# Lab notes on a minibinder for a bacterial response regulator

The target is a response regulator from Persicobacter, and the binder is a minibinder.

Target sequence: MKIIIIDDEKEICLMLGKILAKLGHRVHCAHDCANAKILLKREQATLYFLDLNLPDGSGFDLISFIDHPANIYFMSAWDGESERKQVEALNVNGFIHKPFTKKDITLIIDQLPNE

Starting binder sequence: SPYLELAREAMAKRRGAVVLRVRDYVARVRRKRDYRGRPYFSVRVFPRDMGDRALPAVEAVPPDVSVEELERRIASLVRRFLERVREEEREAAQ

This is the structural model for those sequences.
């Protein structure tokens, strides 16, 4: 499937991208809101991993640029109740607390609806 | 402790990252702001080869902790990362 990762920490995009590509998925990545918006105008995906904390804004701001239906997970290193409540209000697939594992990613993908 | 020196350098530095490189992993600390503008230390641990064996470990630490607490958070994250790598290697070997 096609997957988009938006995270300002390039190691996440590089390493998660390698894992997903090895599993047969196509991965596109952007590292800030401005470039993410440009990417989303050209590409859409089945699964999105959006970091909440971007240098020029919030991952929350990117939802309006995503075509629906879509599978959307937010990522954050913070374990904040406020962040969890905001995600719950947005009717997205969920919230992933960093750090996460290859098993966490595999479980997310296995739970997605098949075409 | 090398993590104490890493923590001291991170607290003294206003911008950029400080890095500890070890044979199998890298530990990096950077000051960041979250989406609400709140400052924090981003602590990261990842494999030195940047391969597909394990994903980076990341933790957000409040900026007002002591240097000793930041050291403890770095050491704990490294320990948990290495334990996870060993678990994944055992599972892959089956």
């Amino acid at each position: 499937m096609k997957i988009i990762i938006i995270d300002d920490e390039k190691e996440i995009c590089l390493m998660l991208g390698k894992i997903l590509a090895k599993l047969g998925h196509r991965v596109h990545c952007a590292h800030d809101c401005a470039n993410a918006k440009i990417l989303l105008k050209r590409e859409q995906a089945t699964l999105y991993f959006l970091d909440l904390n971007l240098p020029d804004g919030s991952g929350f701001d990117l939802i309006s640029f995503i075509d629906h239906p879509a599978n959307i997970y937010f990522m954050s290193a913070w374990d904040g109740e406020s962040e969890r409540k905001q995600v719950e209000a947005l009717n997205v697939n969920g919230f992933i607390h960093k750090p996460f594992t290859k098993k966490d990613i595999t479980l997310i993908i296995d739970q997605l609806p098949n075409e | 402790s090398p993590y104490l020196e890493l923590a001291r350098e991170a607290m003294a530095k206003r911008r950029g990252a400080v890095v500890l490189r070890v044979r199998d992993y890298v530990a990096r600390v950077r000051r960041k702001r979250d989406y609400r503008g709140r400052p924090y230390f981003s602590v990261r641990v990842f494999p030195r080869d940047m391969g597909d064996r394990a994903l980076p470990a990341v933790e957000a630490v409040p900026p007002d902790v002591s240097v000793e607490e930041l050291e403890r958070r770095i050491a704990s994250l490294v320990r948990r990362f290495l334990e996870r790598v060993r678990e994944e290697e055992r599972e892959a070997a089956q």

Nothing here was tested at the bench: the structures, and every effect on binding, are a model's predictions.

## Strands 2 and 3 and the loops beside them

The first design combined K32N + R38Y + S42K + P56D. Modeling suggested that, upon these edits, the binder lost affinity for the target, so the template stayed as it was. In the template, the binder's Lys32 formed salt bridges with the target's Asp8 and Glu9, Arg38 formed one with Glu83, and Ser42 hydrogen-bonded to Glu9. Pro56, in a loop, packed against Glu11, Ile12 and Met15. The edited complex was not modeled confidently enough to read new contacts. One plausible factor is P56D, which places a negative charge near the target's Glu11, but the four edits cannot be separated.

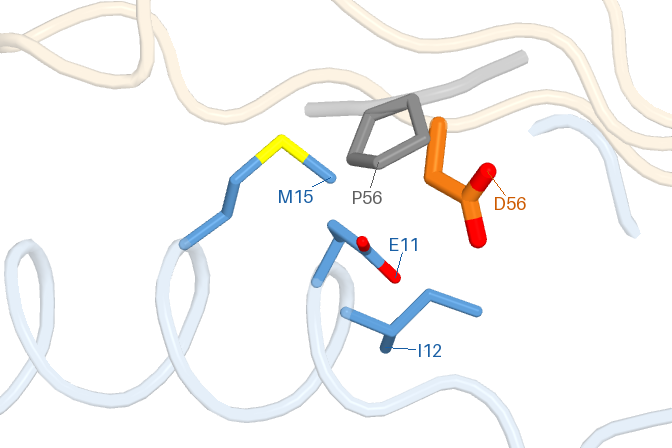
Close-up of P56D, with the old side chain in gray, the new one in orange and the target's Glu11, Ile12 and Met15 in blue. Throughout, dashed lines are the polar contacts of just the one model drawn; the text goes by what most predictions agree on, which may be fewer bonds.

The next design carried R28N + F46W + L55F + A60K. The short version: likely much worse binding, and the template was kept. Arg28 had formed a salt bridge with the target's Glu11, and Phe46 had packed on that same residue. Leu55 had sat among Met15, Leu16, Ile19, Phe100, Thr101 and Lys102, while Ala60 had rested on Ala77 and Trp78. The model gave no reliable placement for the replacements. R28N removes a positive charge facing an acidic residue, which may have contributed, though no single edit can be blamed.

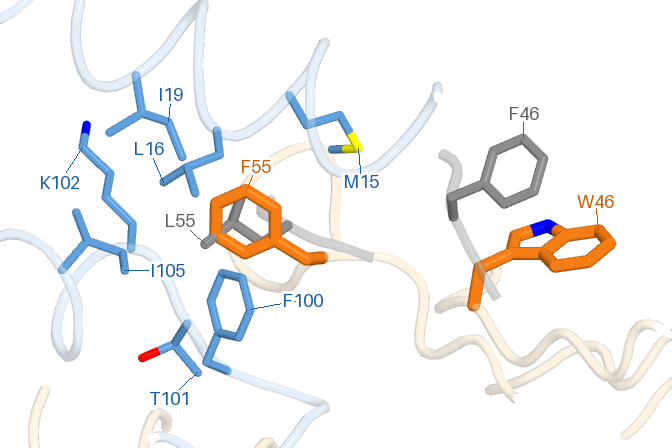
Close-up of L55F and F46W, with the target's Met15, Leu16, Ile19, Phe100, Thr101, Lys102 and Ile105.

Three of those positions came up again, with different replacements, in R28K + S42K + L55Q + A60L. Together these edits appear to impair binding to the target severely, and the template did not change. At stake were the Arg28 salt bridge to the target's Glu11, the Ser42 hydrogen bond to Glu9, and the packing of Leu55 and Ala60 described above. Again the new interface could not be read with confidence. L55Q puts a polar side chain where a greasy one had met Met15, Leu16, Ile19 and Phe100, a likely but unproven source of trouble.

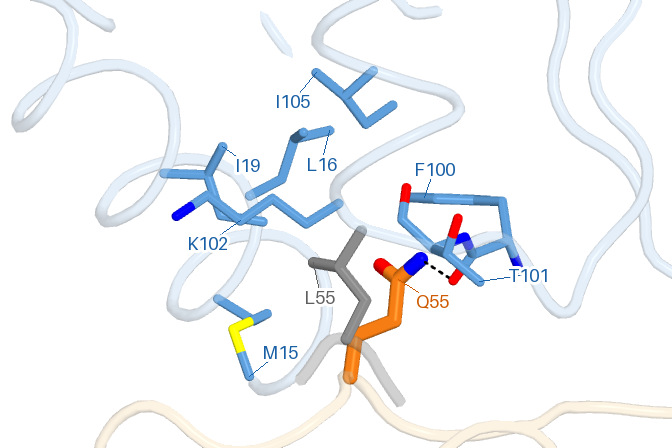
Close-up of L55Q, with the target's Met15, Leu16, Ile19, Phe100, Thr101, Lys102 and Ile105.

## Tyr35 and helix 2

This design joined Y35Q + P62R in the loops with R84M + E88K on helix 2. The variant's affinity for the target is estimated to be far lower than that of the template, which was retained. Tyr35 had packed against the target's Leu52, Ser58, Phe60 and Glu83, with a side-chain hydrogen bond to Gln86 and a backbone one to Asn53. Pro62 had only grazed Trp78, Arg84 had packed on Thr101, and Glu88 on Lys102. No trustworthy new contacts emerged. Y35Q gives up an aromatic ring that had covered Phe60, and E88K sets a positive charge near the target's Lys102. Either could have hurt, and the design does not say which did.

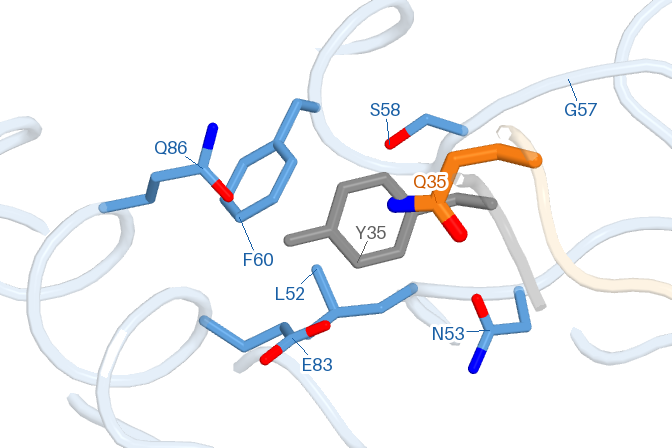
Close-up of Y35Q, with the target's Leu52, Asn53, Gly57, Ser58, Phe60, Glu83 and Gln86.

## Basic strands and the loop after strand 3

Next came K32N + R44H, on neighboring strands. Modeling suggested that, upon these edits, the binder roughly retained its affinity for the target; the template was not replaced. Lys32 had paired with the target's Asp8 and Glu9, and Asn32 made no lasting contact. Arg44 had formed salt bridges with Glu9 and Glu11, whereas His44 packed on Glu9 and hydrogen-bonded to it. The remaining polar contact may have offset part of the lost charge pairing.

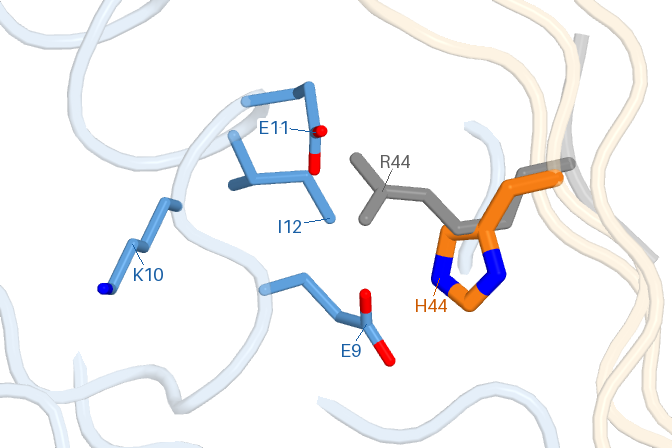
Close-up of R44H, with the target's Glu9, Lys10, Glu11 and Ile12.

A54L enlarged a small side chain in the loop. The short version for A54L: likely no real change in binding, so the template stood. Both Ala54 and Leu54 made only marginal contact with the target's Met15. Nearby, Asp52 gained packing on Lys18 but lost its backbone hydrogen bond to Lys102, and Pro62 came to pack on Trp78. The extra bulk probably counted for little because it found no firm partner.

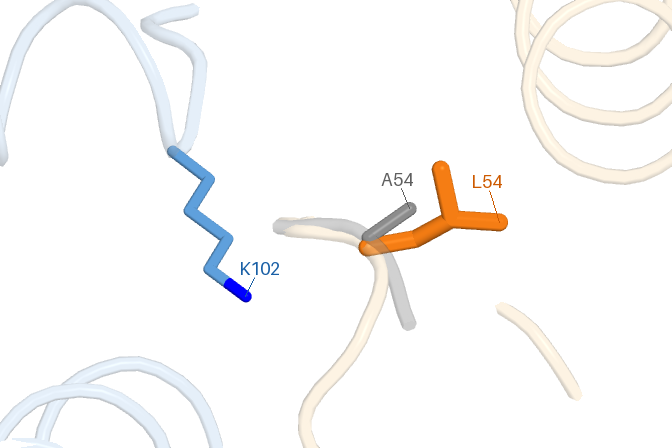
Close-up of A54L, with the target's Lys102.

D52E kept the negative charge in this loop but lengthened the side chain. It appears to impair binding to the target, and the template was kept. Asp52 had packed on the target's Lys22 and formed a salt bridge with it, while its backbone hydrogen-bonded to Lys102. Glu52 could not be placed confidently. Since the charge was unchanged, the added length is the likelier problem.

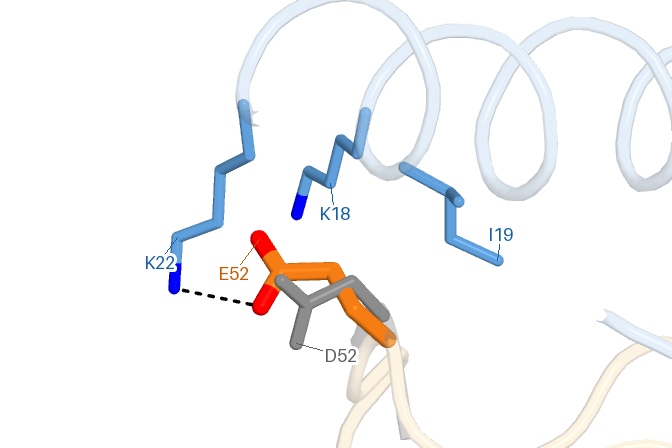
Close-up of D52E, with the target's Lys18, Ile19 and Lys22.

## Strand 3 and helix 2

R44N + F46Y changed two strand 3 residues facing the target's acidic side chains. The variant's affinity for the target is estimated to be far higher than that of the running best, and both edits were carried forward in a new template. Arg44's salt bridges with the target's Glu9 and Glu11 gave way to hydrogen bonds from Asn44 to the same two residues. Tyr46 still packed on Glu11, as Phe46 had. Elsewhere, the binder's Arg30 gained a salt bridge with Asp8, and Val58 packed on Ile12. Tyrosine's added hydroxyl may suit this polar surroundings better than plain phenylalanine, but the pair was tested only together.

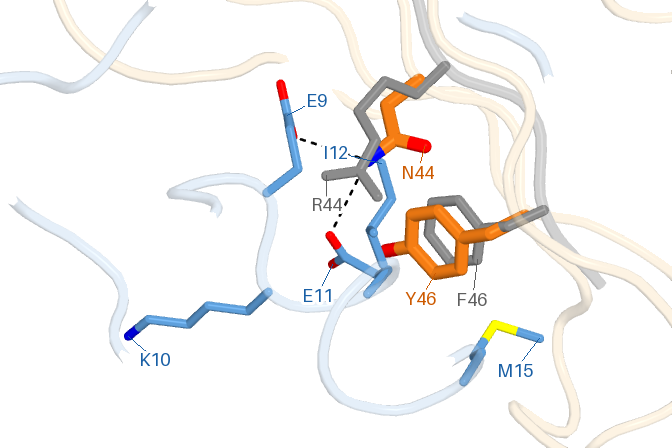
Close-up of R44N and F46Y, with the target's Glu9, Lys10, Glu11, Ile12 and Met15.

R80A + E88L trimmed charge from helix 2. Modeling suggested that, upon these edits, the binder lost affinity for the target, and the template remained. Arg80 had touched the target's Pro99 only lightly, and Glu88 had done the same with Lys102; neither replacement held a steady contact. Tyr35 also lost its packing on Leu52, and the backbones of Asp52 and Arg53 lost hydrogen bonds to Lys102. Removing Glu88's negative charge beside a lysine may have mattered, though R80A came with it.

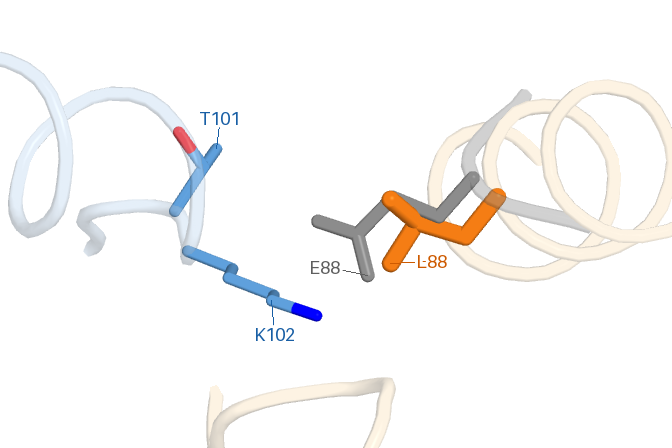
Close-up of E88L, with the target's Thr101 and Lys102.

## The loop at Gly51 and Asp52

G51S added a small polar side chain. The short version for G51S: likely little or no change in binding, and the template stayed. Gly51 had lightly touched the target's Met15 and Lys18; Ser51 touched only Met15. Tyr46 gained packing on Met15 and Asp52 on Ile19, yet these additions brought no clear predicted benefit. The contacts do not explain why.

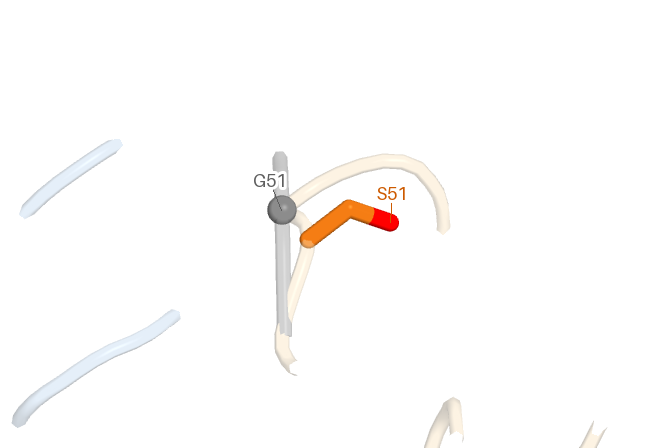
Close-up of G51S, where no target residue is close enough to be drawn.

D52N returned to the position tried earlier as glutamate, this time removing the charge while keeping the side chain's size. It appears to have almost no effect on binding to the target, and the template was unchanged. Asp52's packing and salt bridge with the target's Lys22 disappeared, as did its backbone hydrogen bond to Lys102, leaving Asn52 with a slight touch on Met15. Set beside D52E, this suggests that size matters more here than charge.

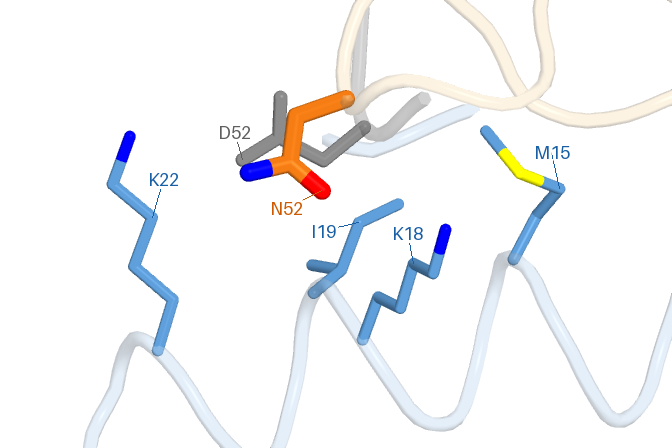
Close-up of D52N, with the target's Met15, Lys18, Ile19 and Lys22.

## Strands 2 and 3 at the acidic patch

S42Y exchanged a small strand 3 side chain for a large aromatic one. The variant's affinity for the target is estimated to be close to that of the template, which was kept. Ser42's hydrogen bond to the target's Glu9 was replaced by packing on Glu9 and Ala77 and a hydrogen bond to Lys98. Tyr46 also packed on Met15. Against that, Asn44 lost its hydrogen bond to Glu9, Met50 its packing on Glu11, and Val58 its packing on Ile12. The gains and losses may roughly cancel.

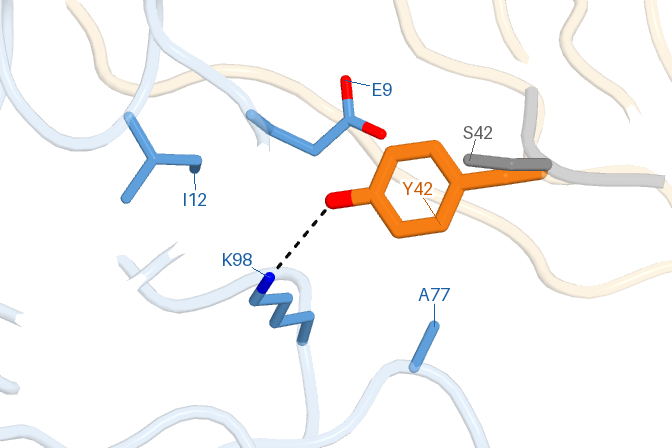
Close-up of S42Y, with the target's Glu9, Ile12, Ala77 and Lys98.

R30H altered a basic residue on strand 2. Modeling suggested that, upon R30H, the binder lost affinity for the target, so the template stayed in place. Arg30 had formed salt bridges with the target's Asp8 and Glu9, while His30 made no steady contact; Val58 also stopped packing on Ile12. Histidine is shorter and less reliably charged than arginine, which probably makes it a poorer partner for these acids.

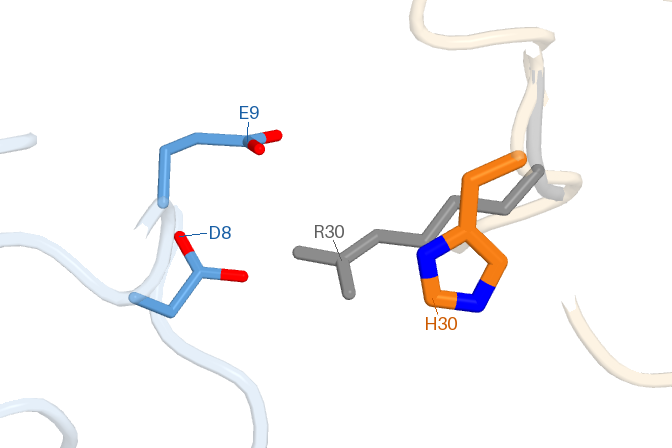
Close-up of R30H, with the target's Asp8 and Glu9.

R28K, seen earlier within a larger group, was now tried alone. The short version for R28K: likely better binding, and Lys28 entered the new template. Both Arg28 and Lys28 formed salt bridges with the target's Glu9 and Glu11, so the positive charge was preserved. Other contacts thinned: Tyr35 no longer packed on Leu52, Arg36 lost its hydrogen bond to Ser82, and Met50 its packing on Glu11. The listed contacts therefore do not explain the predicted gain.

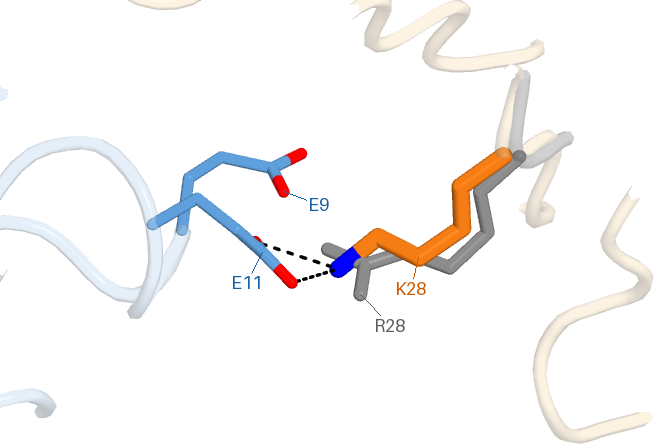
Close-up of R28K, with the target's Glu9 and Glu11.

## Across the strands, loop and helix

R33D + R38V + A60V + E88D spread edits over strands 2, 3 and 4 and helix 2. Together they appear to impair binding to the target, and the template was kept. Arg33 had brushed the target's Asn53, Arg38 had brushed Glu83, and Glu88 had lightly met Thr101 and Lys102; their replacements held no steady contact. Val60 still packed on Ala77 and Trp78, as Ala60 had. Met50 gained packing on Glu11, but Arg30 lost a hydrogen bond to Asp8's backbone, and Tyr35 lost its packing on Phe60 and Glu83. Losing Arg38's positive charge near Glu83 may have contributed, but the group leaves this open.

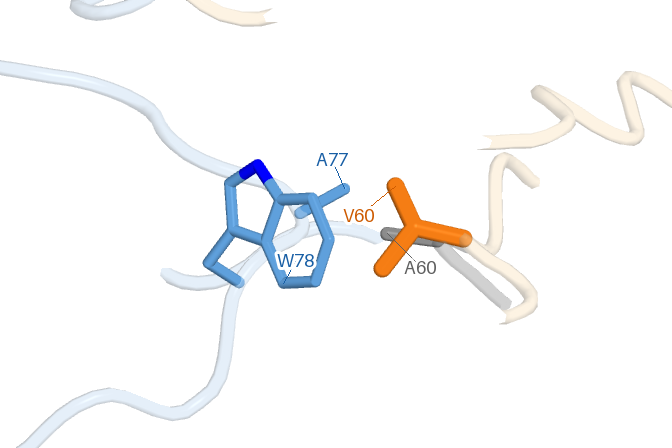
Close-up of A60V, with the target's Ala77 and Trp78.

V22R + Y40R + M50L + G51S also reached across several parts of the binder. The variant's affinity for the target is estimated to be higher than that of the running best, and all four edits were carried forward. Neither Val22 nor Arg22 held a steady target contact. Tyr40 had barely met the target's Asn53, whereas Arg40 packed on Trp78. Leu50 kept Met50's packing on Leu14 and Met15 and its backbone hydrogen bond to Lys18. Ser51 still made only slight contact, with Met15 and Lys18. Asn44 gained packing on Glu9, Tyr46 on Met15, and Asp52 on Ile19. The new Trp78 contact may help, but the edits were not separated.

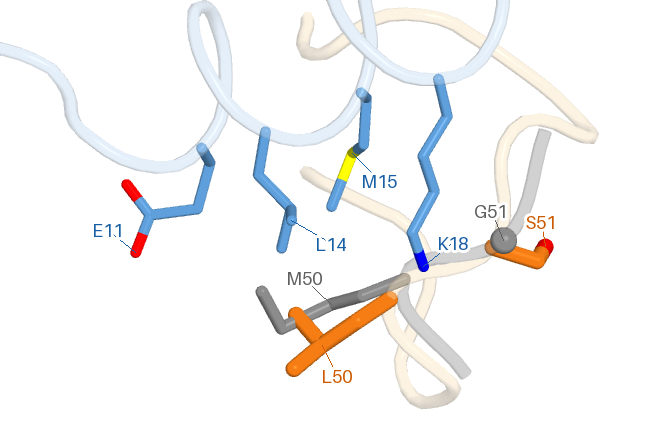
Close-up of M50L and G51S, with the target's Glu11, Leu14, Met15 and Lys18.

## The resulting design

This last design was the overall best, with predicted binding far better than the start. It carries V22R + R28K + Y40R + R44N + F46Y + M50L + G51S.

Final binder sequence: SPYLELAREAMAKRRGAVVLRRRDYVAKVRRKRDYRGRPRFSVNVYPRDLSDRALPAVEAVPPDVSVEELERRIASLVRRFLERVREEEREAAQ

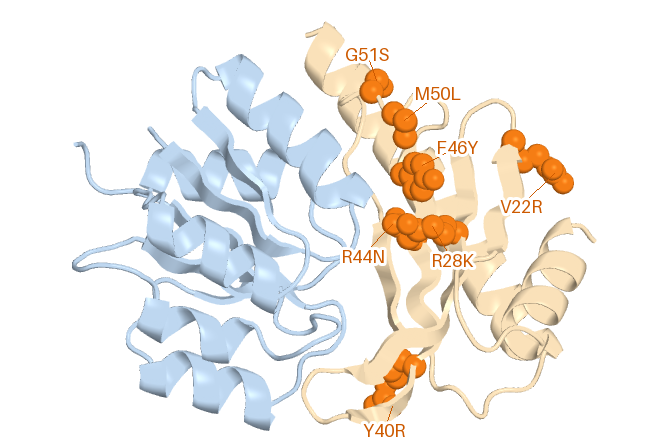
The whole final complex, with the target in pale blue, the binder in pale orange and the side chains that differ from the start as orange spheres.

## What this target wants from a binder

The predictions favor positive charge opposite the target's Asp8, Glu9 and Glu11. Position 28 did best as lysine, and position 30 favored arginine over histidine. Not every basic residue there seems essential: losing Lys32, along with R44H, changed little. Position 44 can be a neutral polar residue, with Asn44 beside Tyr46 the favored pairing, though their separate effects are unknown.

Around Met15, Leu16, Ile19 and Phe100, the binder's Leu55 is best kept nonpolar and unenlarged. Both replacements tried came in groups predicted to be far worse, so this advice is provisional. Leu50 fits beside Leu14 and Met15, and Pro56 is a sensible residue to keep. At position 52, aspartate or asparagine looks acceptable, while the longer glutamate is best avoided.

Tyr35 against Phe60, Arg38 near Glu83 and Glu88 near Lys102 also merit keeping, but the evidence comes only from grouped edits. Arg40 on Trp78 is promising with the same caution. Positions 42, 51 and 54 tolerated their single changes, S42Y, G51S and A54L, so they offer room to vary. Extra contacts alone are a weak guide: some designs gained them without any clear predicted benefit, and R28K was predicted to improve binding while losing several.